# Fitting a nanobody to the loops of CaiE

How does a binder grip a surface where greasy and charged side chains sit close together? The site on carnitine operon protein CaiE, from Bacillota, is mostly loops, mixing leucine, alanine and proline with histidine, glutamate and lysine. A nanobody has to cover the nonpolar parts without leaving polar groups short of partners.

All structures and binding outcomes here are computed, not measured.

The target: MAQIISFGGHAPQIDPTAYIAESAVIIGNVTIKAGANIWPHTVIRGDESQIIIGENVSIQDNSTVHTYPALPMIIGDNTLVGHNVILHGHSIGKGCLIGMGSILMDATEIGDESIIGAGTMITKKKVIPPRSLVYGMPAKVVRELSQEEVDGVQSEVKLYADLGAEYKKIQGE

The starting nanobody: QVQLQESGGGLVQPGGSLRLSCAASGSVSSEHIYGWYRQPPGKQREWVATILSSGRTEYADSVKGRFAISRDNAKNTVYLQMNDLKPEDTAVYYCNAILDGDTSWGQGTQVTVSS

Predicted starting complex, target first:
């Protein structure tokens, strides 16, 4: 059973359709919207400000979502967050892919429909334009994405939303 | 250090409108992120809206489509336009400002929606 922990008078608000892995830890002022899927050993800790997980958002294994005091962390609908990602920023737009092992530091903003490549470090206050392909440590915008690449992210988002629904059925058994 | 002062609160009938202002002074930066929060009677403070340094806005579901946050960097002022007000919007409204992990809060302004 996942650890769903109230803190500071805030209980996590989790849509009934969301999948939450049994080893996940969800603390405090967290909203998880419909179709979101939160994979094993992920920690979402809303003890310093509000965290909002959009519809169909996937947060893969061993990822961390935390915030600075009074700065909400907002992950837009249909975004895929890869394995072992550290999210300590402010906003990630709709339809993004955050590559495994990436670090998004304080007050970072990722524009809609962007791909952050595996192992990328987005340094404090960096603003990434929409439809950007981004790599590196520290991160650089490499180029604009094609529509095909944007559509490809959505195919993966759907795949994980469907897989999460299957895991949720098993969890209910 | 940023100082924030809210104004524009008051008593309004259901369906009415108000515009709140939050004047920022001191070490104000164009990189500041601003937000509006509210504390309903007997409840905890809850997030209402955020305006990012980029100008991008986000809203709580309960106010989406009725409230609009905006900023005027020339005047160092943040606004909350509140339309189609409902009794459940009754609260003390606070603005905040965030830069580099440093958070400042205003003293709040009362909004009361009552027939």
């Amino acid at each position: 059973m996942a650890q769903i922990i109230s803190f500071g008078g805030h209980a996590p608000q989790i849509d009934p359709t969301a999948y939450i892995a049994e080893s996940a830890v969800i603390i405090g002022n967290v909203t998880i919207k419909a179709g979101a899927n939160i994979w094993p050993h992920t920690v979402i800790r809303g003890d310093e400000s509000q965290i909002i997980i959009g519809e169909n958002v996937s947060i893969q294994d061993n990822s961390t979502v935390h915030t600075y005091p009074a700065l909400p962390m907002i992950i837009g609908d249909n975004t895929l967050v890869g394995h072992n990602v550290i999210l300590h920023g402010h906003s990630i737009g709709k339809g993004c892919l955050i590559g495994m092992g990436s670090i998004l530091m304080d007050a970072t903003e990722i524009g809609d429909e962007s791909i952050i490549g595996a192992g990328t470090m987005i340094t404090k206050k960096k603003v990434i334009p929409p439809r950007s392909l981004v790599y590196g440590m520290p991160a650089k915008v490499v180029r604009e994405l094609s529509q095909e690449e944007v559509d490809g992210v959505q195919s993966e988002v759907k795949l994980y939303a469907d897989l999460g629904a299957e895991y949720k059925k098993i969890q209910g058994e | 250090q940023v100082q924030l002062q809210e104004s524009g609160g008051g008593l309004v009938q259901p369906g009415g409108s108000l515009r709140l202002s939050c004047a920022a002074s001191g070490s104000v930066s164009s990189e500041h992120i601003y937000g509006w929060y509210r504390q309903p009677p007997g409840k905890q403070r809850e997030w209402v809206a955020t305006i990012l340094s980029s100008g991008r806005t986000e809203y709580a579901d309960s106010v989406k489509g009725r409230f609009a946050i905006s900023r005027d960097n020339a005047k160092n002022t943040v606004y909350l336009q509140m339309n189609d007000l409902k009794p459940e919007d009754t609260a003390v409204y606070y603005c905040n400002a965030i830069l580099d992990g440093d958070t400042s809060w205003g003293q709040g302004t009362q909004v009361t929606v009552s027939s």

Numbering runs sequentially along each chain, with no antibody scheme. Each mutant is made from, and compared with, the best nanobody so far: the incumbent.

## 1. D100E

For D100E, the prediction is essentially unchanged binding. The CDR3 aspartate forms a salt bridge with CaiE's K125. Glutamate keeps the charge but loses that bridge, and a backbone hydrogen bond to CaiE's Y68 appears instead. The exchange may be roughly even, and D100 stays.

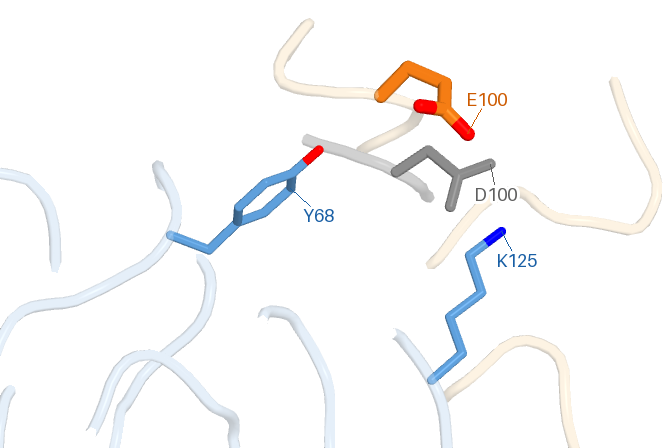
D100E beside target Y68 and K125, with the old side chain gray, the new one orange and target residues blue. Here and below, any dashes link polar atoms that lie close in one sampled model; the description keeps to bonds found in a majority of the models.

## 2. L52M

The binder with L52M is predicted to outbind the incumbent by a wide margin. The CDR2 leucine rests against CaiE's H90 and E109. Methionine keeps both and reaches A107, probably because its longer, unbranched chain can follow the surface. Although the binder's Q44 loses a hydrogen bond to target H10, this mutant becomes the incumbent.

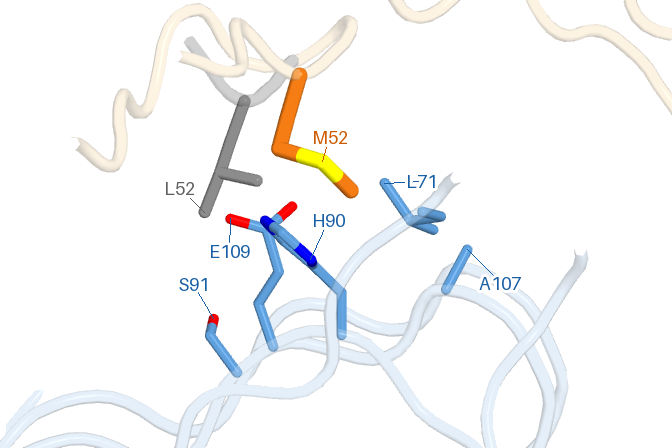
L52M with target L71, H90, S91, A107 and E109.

## 3. T103S

Basically, T103S pushes predicted binding nowhere. The CDR3 threonine only grazes CaiE's P69 and A70, and serine grazes just A70. The missing methyl group seems to contribute little, and T103 is kept.

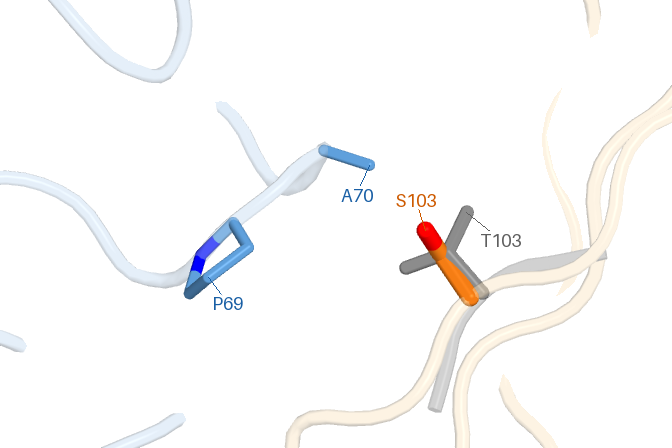
T103S near target P69 and A70.

## 4. R56E

With R56E, modelled binding is greatly weakened. The CDR2 arginine lies against CaiE's E109, whereas the glutamate mutant cannot be placed reliably on the target. That leaves no new contacts to inspect, but repulsion between neighbouring carboxylates is a plausible cause. The mutation is dropped.

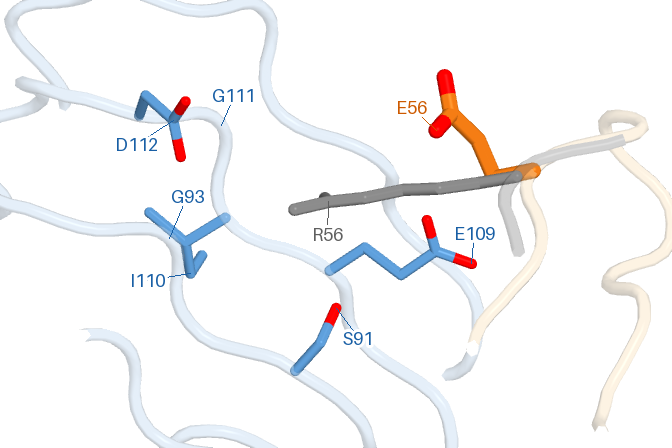
R56E with target S91, G93, E109, I110, G111 and D112.

## 5. S54K and R56N

The binder with S54K and R56N is expected to outbind the incumbent. In CDR2, S54 only brushes CaiE's E109 and V127, and the replacement lysine finds no lasting partner. Asparagine at 56 turns arginine's packing against E109 into a hydrogen bond, a natural job for an amide beside a carboxylate. This mutant alone cannot divide the credit, and both mutations carry forward.

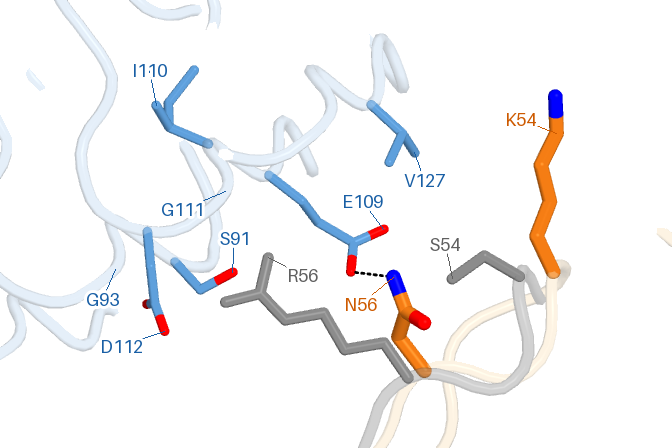
S54K and R56N with target S91, G93, E109, I110, G111, D112 and V127.

## 6. T50S

T50S pushes predicted binding sharply downward. The CDR2 threonine sits against CaiE's H90, while serine makes only glancing contact with L71, P72 and H90. The framework's W47 also loses its packing on target I52. Threonine's methyl group probably fills space that serine leaves empty, so T50 stays.

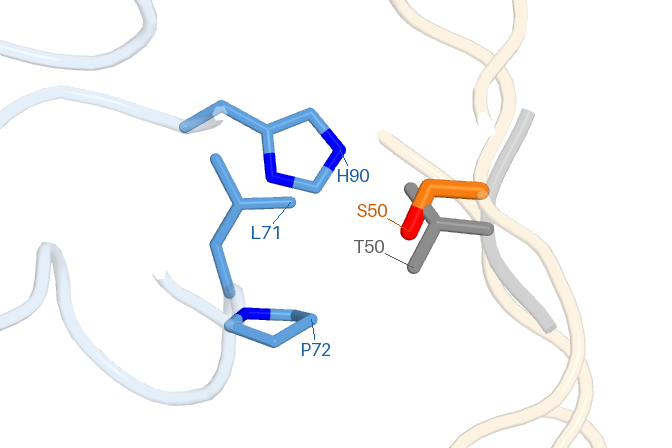
T50S among target L71, P72 and H90.

## 7. M52L

For M52L, the computed verdict is much weaker binding. In the incumbent, methionine spans CaiE's L71, H90, A107 and E109, but leucine holds only E109. The binder also loses N56's hydrogen bond to E109 and Q44's contact with target G9. The shorter, branched chain apparently cannot cover this patch, and methionine is retained.

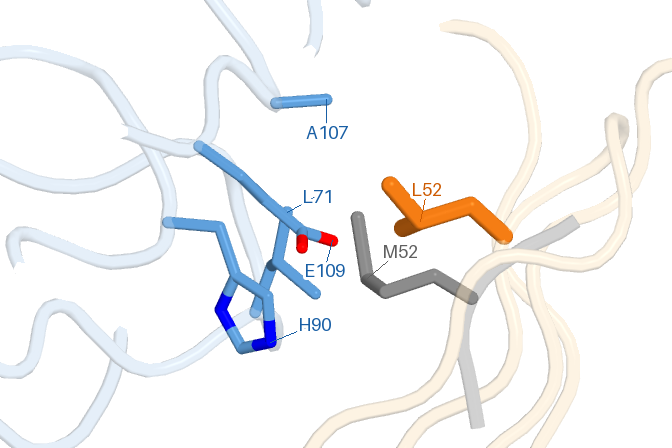
M52L with target L71, H90, A107 and E109.

## 8. K54S

The binder with K54S is predicted to beat the incumbent. Lysine has no stable hold on the target, while the restored serine hydrogen-bonds to CaiE's E109. Elsewhere, the binder's Q44 gains a hydrogen bond to the backbone of target G8, and D100 loses its backbone bond to target Y68.

A short, well-placed hydroxyl seems to serve E109 better than a long, mobile positive charge. This new incumbent differs from mutant 2 only by R56N, so the gain in mutant 5 can now be credited to asparagine.

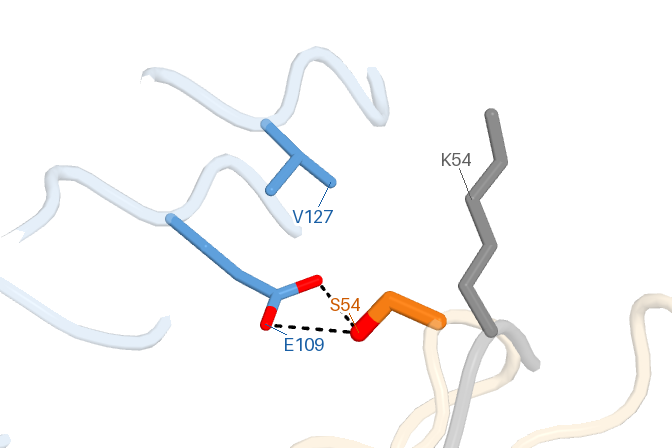
K54S near target E109 and V127.

## 9. T50D and N96L

Together, T50D and N96L push modelled binding downward. Aspartate trades threonine's packing on CaiE's H90 for a hydrogen bond to it, and leans on L71. In CDR3, position 96 only skims target A70 as either asparagine or leucine. The binder's D100 regains its backbone bond to target Y68. Partly burying a charge at 50 could be costly, but the pair cannot establish that. Neither mutation is kept.

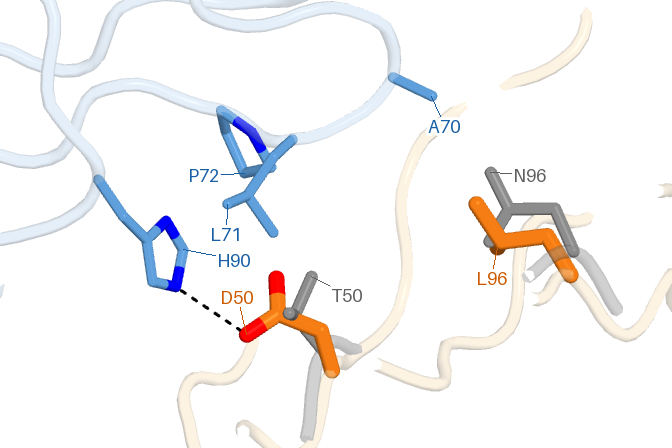
T50D and N96L with target A70, L71, P72 and H90.

## 10. T50D

For T50D alone, the prediction is greatly weakened binding. Aspartate again hydrogen-bonds to CaiE's H90 in place of threonine's packing, now without the L71 contact. That bond may not repay the cost of stripping water from a carboxylate. Since serine also fares poorly, threonine's shape probably matters as well as its neutrality, and it stays.

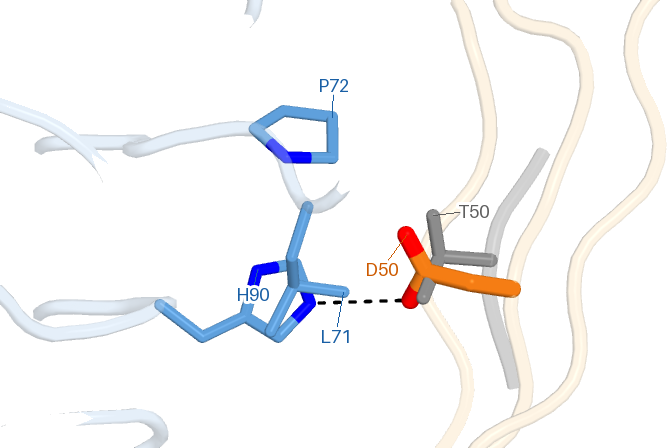
T50D beside target L71, P72 and H90.

## 11. I33V

The binder with I33V roughly matches the incumbent in predicted binding. The CDR1 isoleucine nestles against CaiE's L71, which valine, a carbon shorter, hardly reaches. The contact seems to tolerate trimming, but nothing is gained and I33 remains.

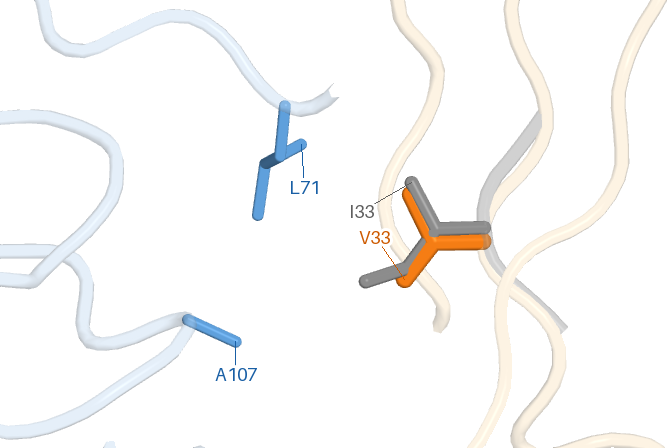
I33V near target L71 and A107.

## 12. E58Y and N96L

Basically, E58Y with N96L leaves computed binding where it is. The CDR2 glutamate lies on CaiE's I74 and H90. Tyrosine keeps those contacts, extends to S91 and E109, and hydrogen-bonds to E109. Position 96 still only skims target A70. In the framework, Y37 gains a hydrogen bond to target S49, while W47 loses target I52. Gains and losses may cancel, and the incumbent stands.

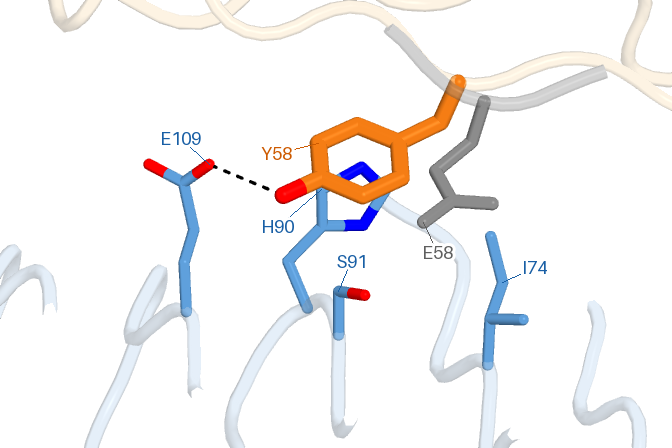
E58Y with target I74, H90, S91 and E109.

## 13. S54D and T103P

With S54D and T103P, predicted binding is weakened. Aspartate replaces serine's hydrogen bond to CaiE's E109 with a nearby like charge. Proline keeps threonine's contact with target A70 and adds P69. The binder also loses Q44's bond to the target G8 backbone and M52's contact with target L71. Repulsion is a reasonable suspect, though proline's stiff backbone could contribute. Both mutations are discarded.

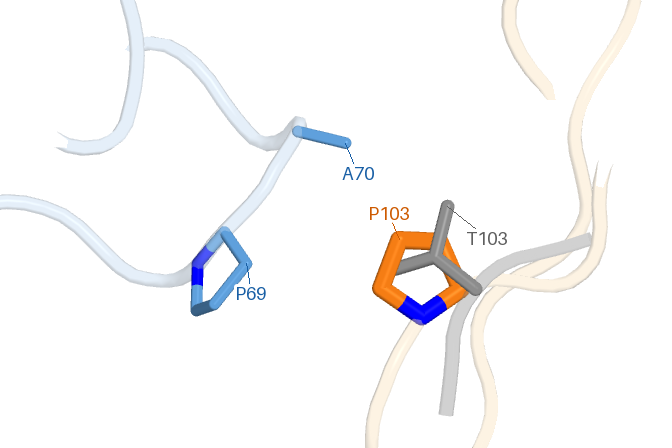
T103P beside target P69 and A70.

## 14. N96L

The binder with N96L alone is predicted to match the incumbent. Neither side chain does more than brush CaiE's A70, so leucine finds little to cover. Hydrogen bonds appear from the binder's Y37 to target S49 and from D100's backbone to target Y68, with no clear benefit. N96 stays, and this neutral result points to T50D as the liability in mutant 9.

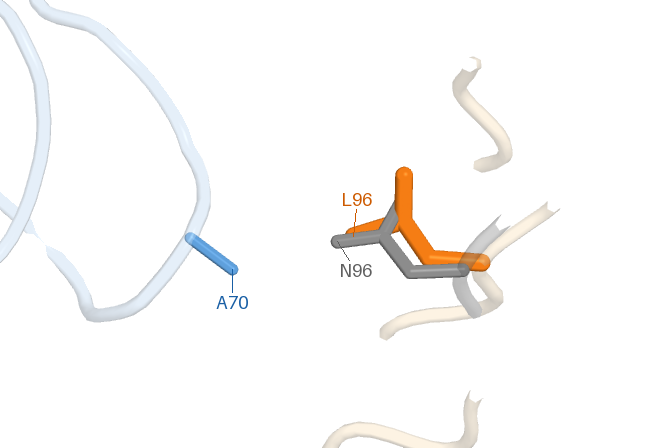
N96L near target A70.

## 15. T50D and E58Y

T50D with E58Y moves modelled binding essentially nowhere. Aspartate again swaps packing on CaiE's H90 for a hydrogen bond. Tyrosine again extends glutamate's reach from target I74 and H90 to S91 and E109, hydrogen-bonding to the latter.

Because T50D alone is so damaging, E58Y evidently compensates here, perhaps through its broader contact or by removing a negative charge near D50. Still, the pair only draws level and is not adopted.

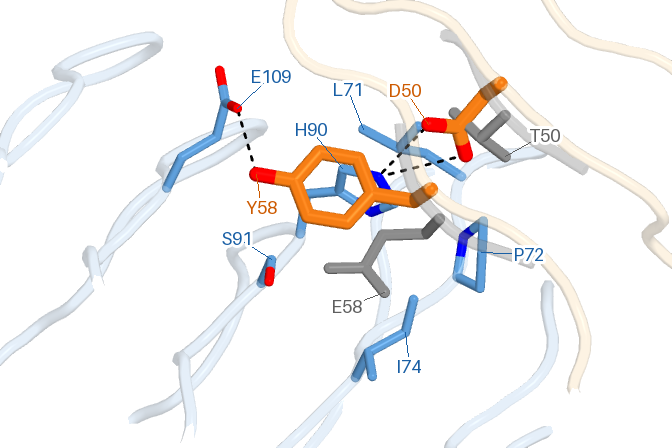
T50D and E58Y with target L71, P72, I74, H90, S91 and E109.

## 16. M52I and D100Y

For M52I with D100Y, the prediction is far weaker binding. The incumbent's M52 covers CaiE's L71, H90, A107 and E109, and its D100 pairs with target K125. The mutant has no trustworthy modelled placement. Isoleucine lacks methionine's reach and tyrosine cannot form the salt bridge, so either or both could be responsible. Neither carries forward.

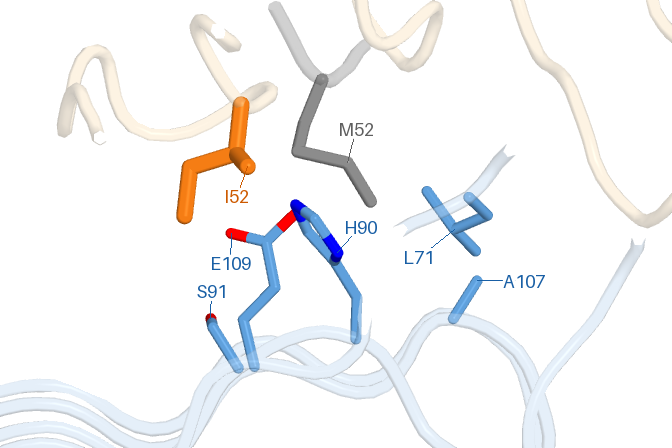
M52I with target L71, H90, S91, A107 and E109.

## 17. M52L

The binder with M52L, now alongside S54, is predicted to fall far short of the incumbent. Leucine holds CaiE's H90 and E109 but gives up L71 and A107, and added packing of the binder's N56 on E109 does not make up for it. In every direct comparison with leucine, methionine reaches A107 and fares much better, suggesting that reach matters here.

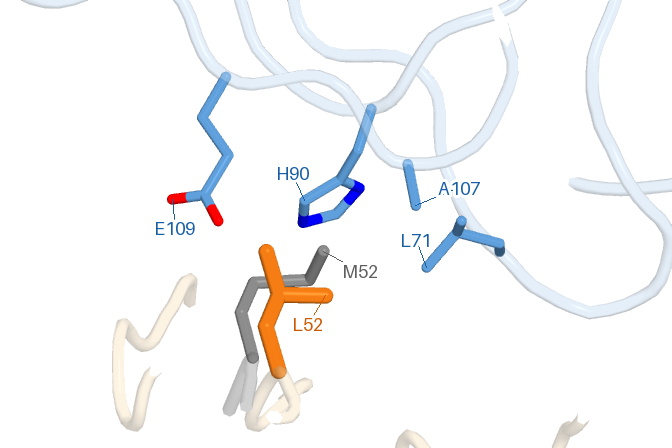
M52L against target L71, H90, A107 and E109.

## What CaiE wants from a binder

The best design is mutant 8, which carries L52M and R56N and is predicted to bind far better than the starting nanobody.

Its sequence: QVQLQESGGGLVQPGGSLRLSCAASGSVSSEHIYGWYRQPPGKQREWVATIMSSGNTEYADSVKGRFAISRDNAKNTVYLQMNDLKPEDTAVYYCNAILDGDTSWGQGTQVTVSS

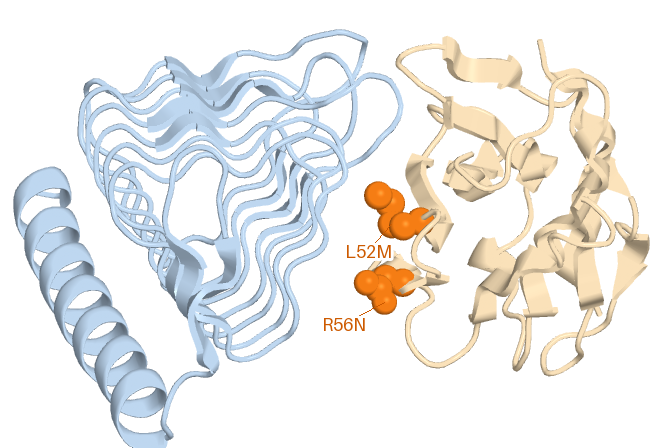
The final complex, with the target pale blue, the binder pale orange and side chains that differ from the start as orange spheres.

The predictions favor a closely fitted CDR2. Position 52 wants methionine's long, flexible chain across CaiE's L71, H90, A107 and E109. Position 50 wants threonine against target H90. At 54 and 56, compact neutral donors, serine and asparagine, suit the target's E109.

Other binder residues support the modelled interface. W47 covers target I52, P72 and I74, while I33 and I98 meet target L71. Y37 and Q44 hydrogen-bond to the target backbone, and D61 and D100 form salt bridges with target K33 and K125. Of these, only 33 and 100 are varied, and both accept a conservative swap. The binder's 58, 96 and 103 also show some latitude.

The predictions argue against leucine at 52, serine or an uncompensated aspartate at 50, and lysine at 54. They also disfavor acidic side chains facing CaiE's E109, most clearly at 56. Extra contacts alone guarantee nothing: what the models favor is close packing around the target's H90 and neutral hydrogen-bond partners for its E109.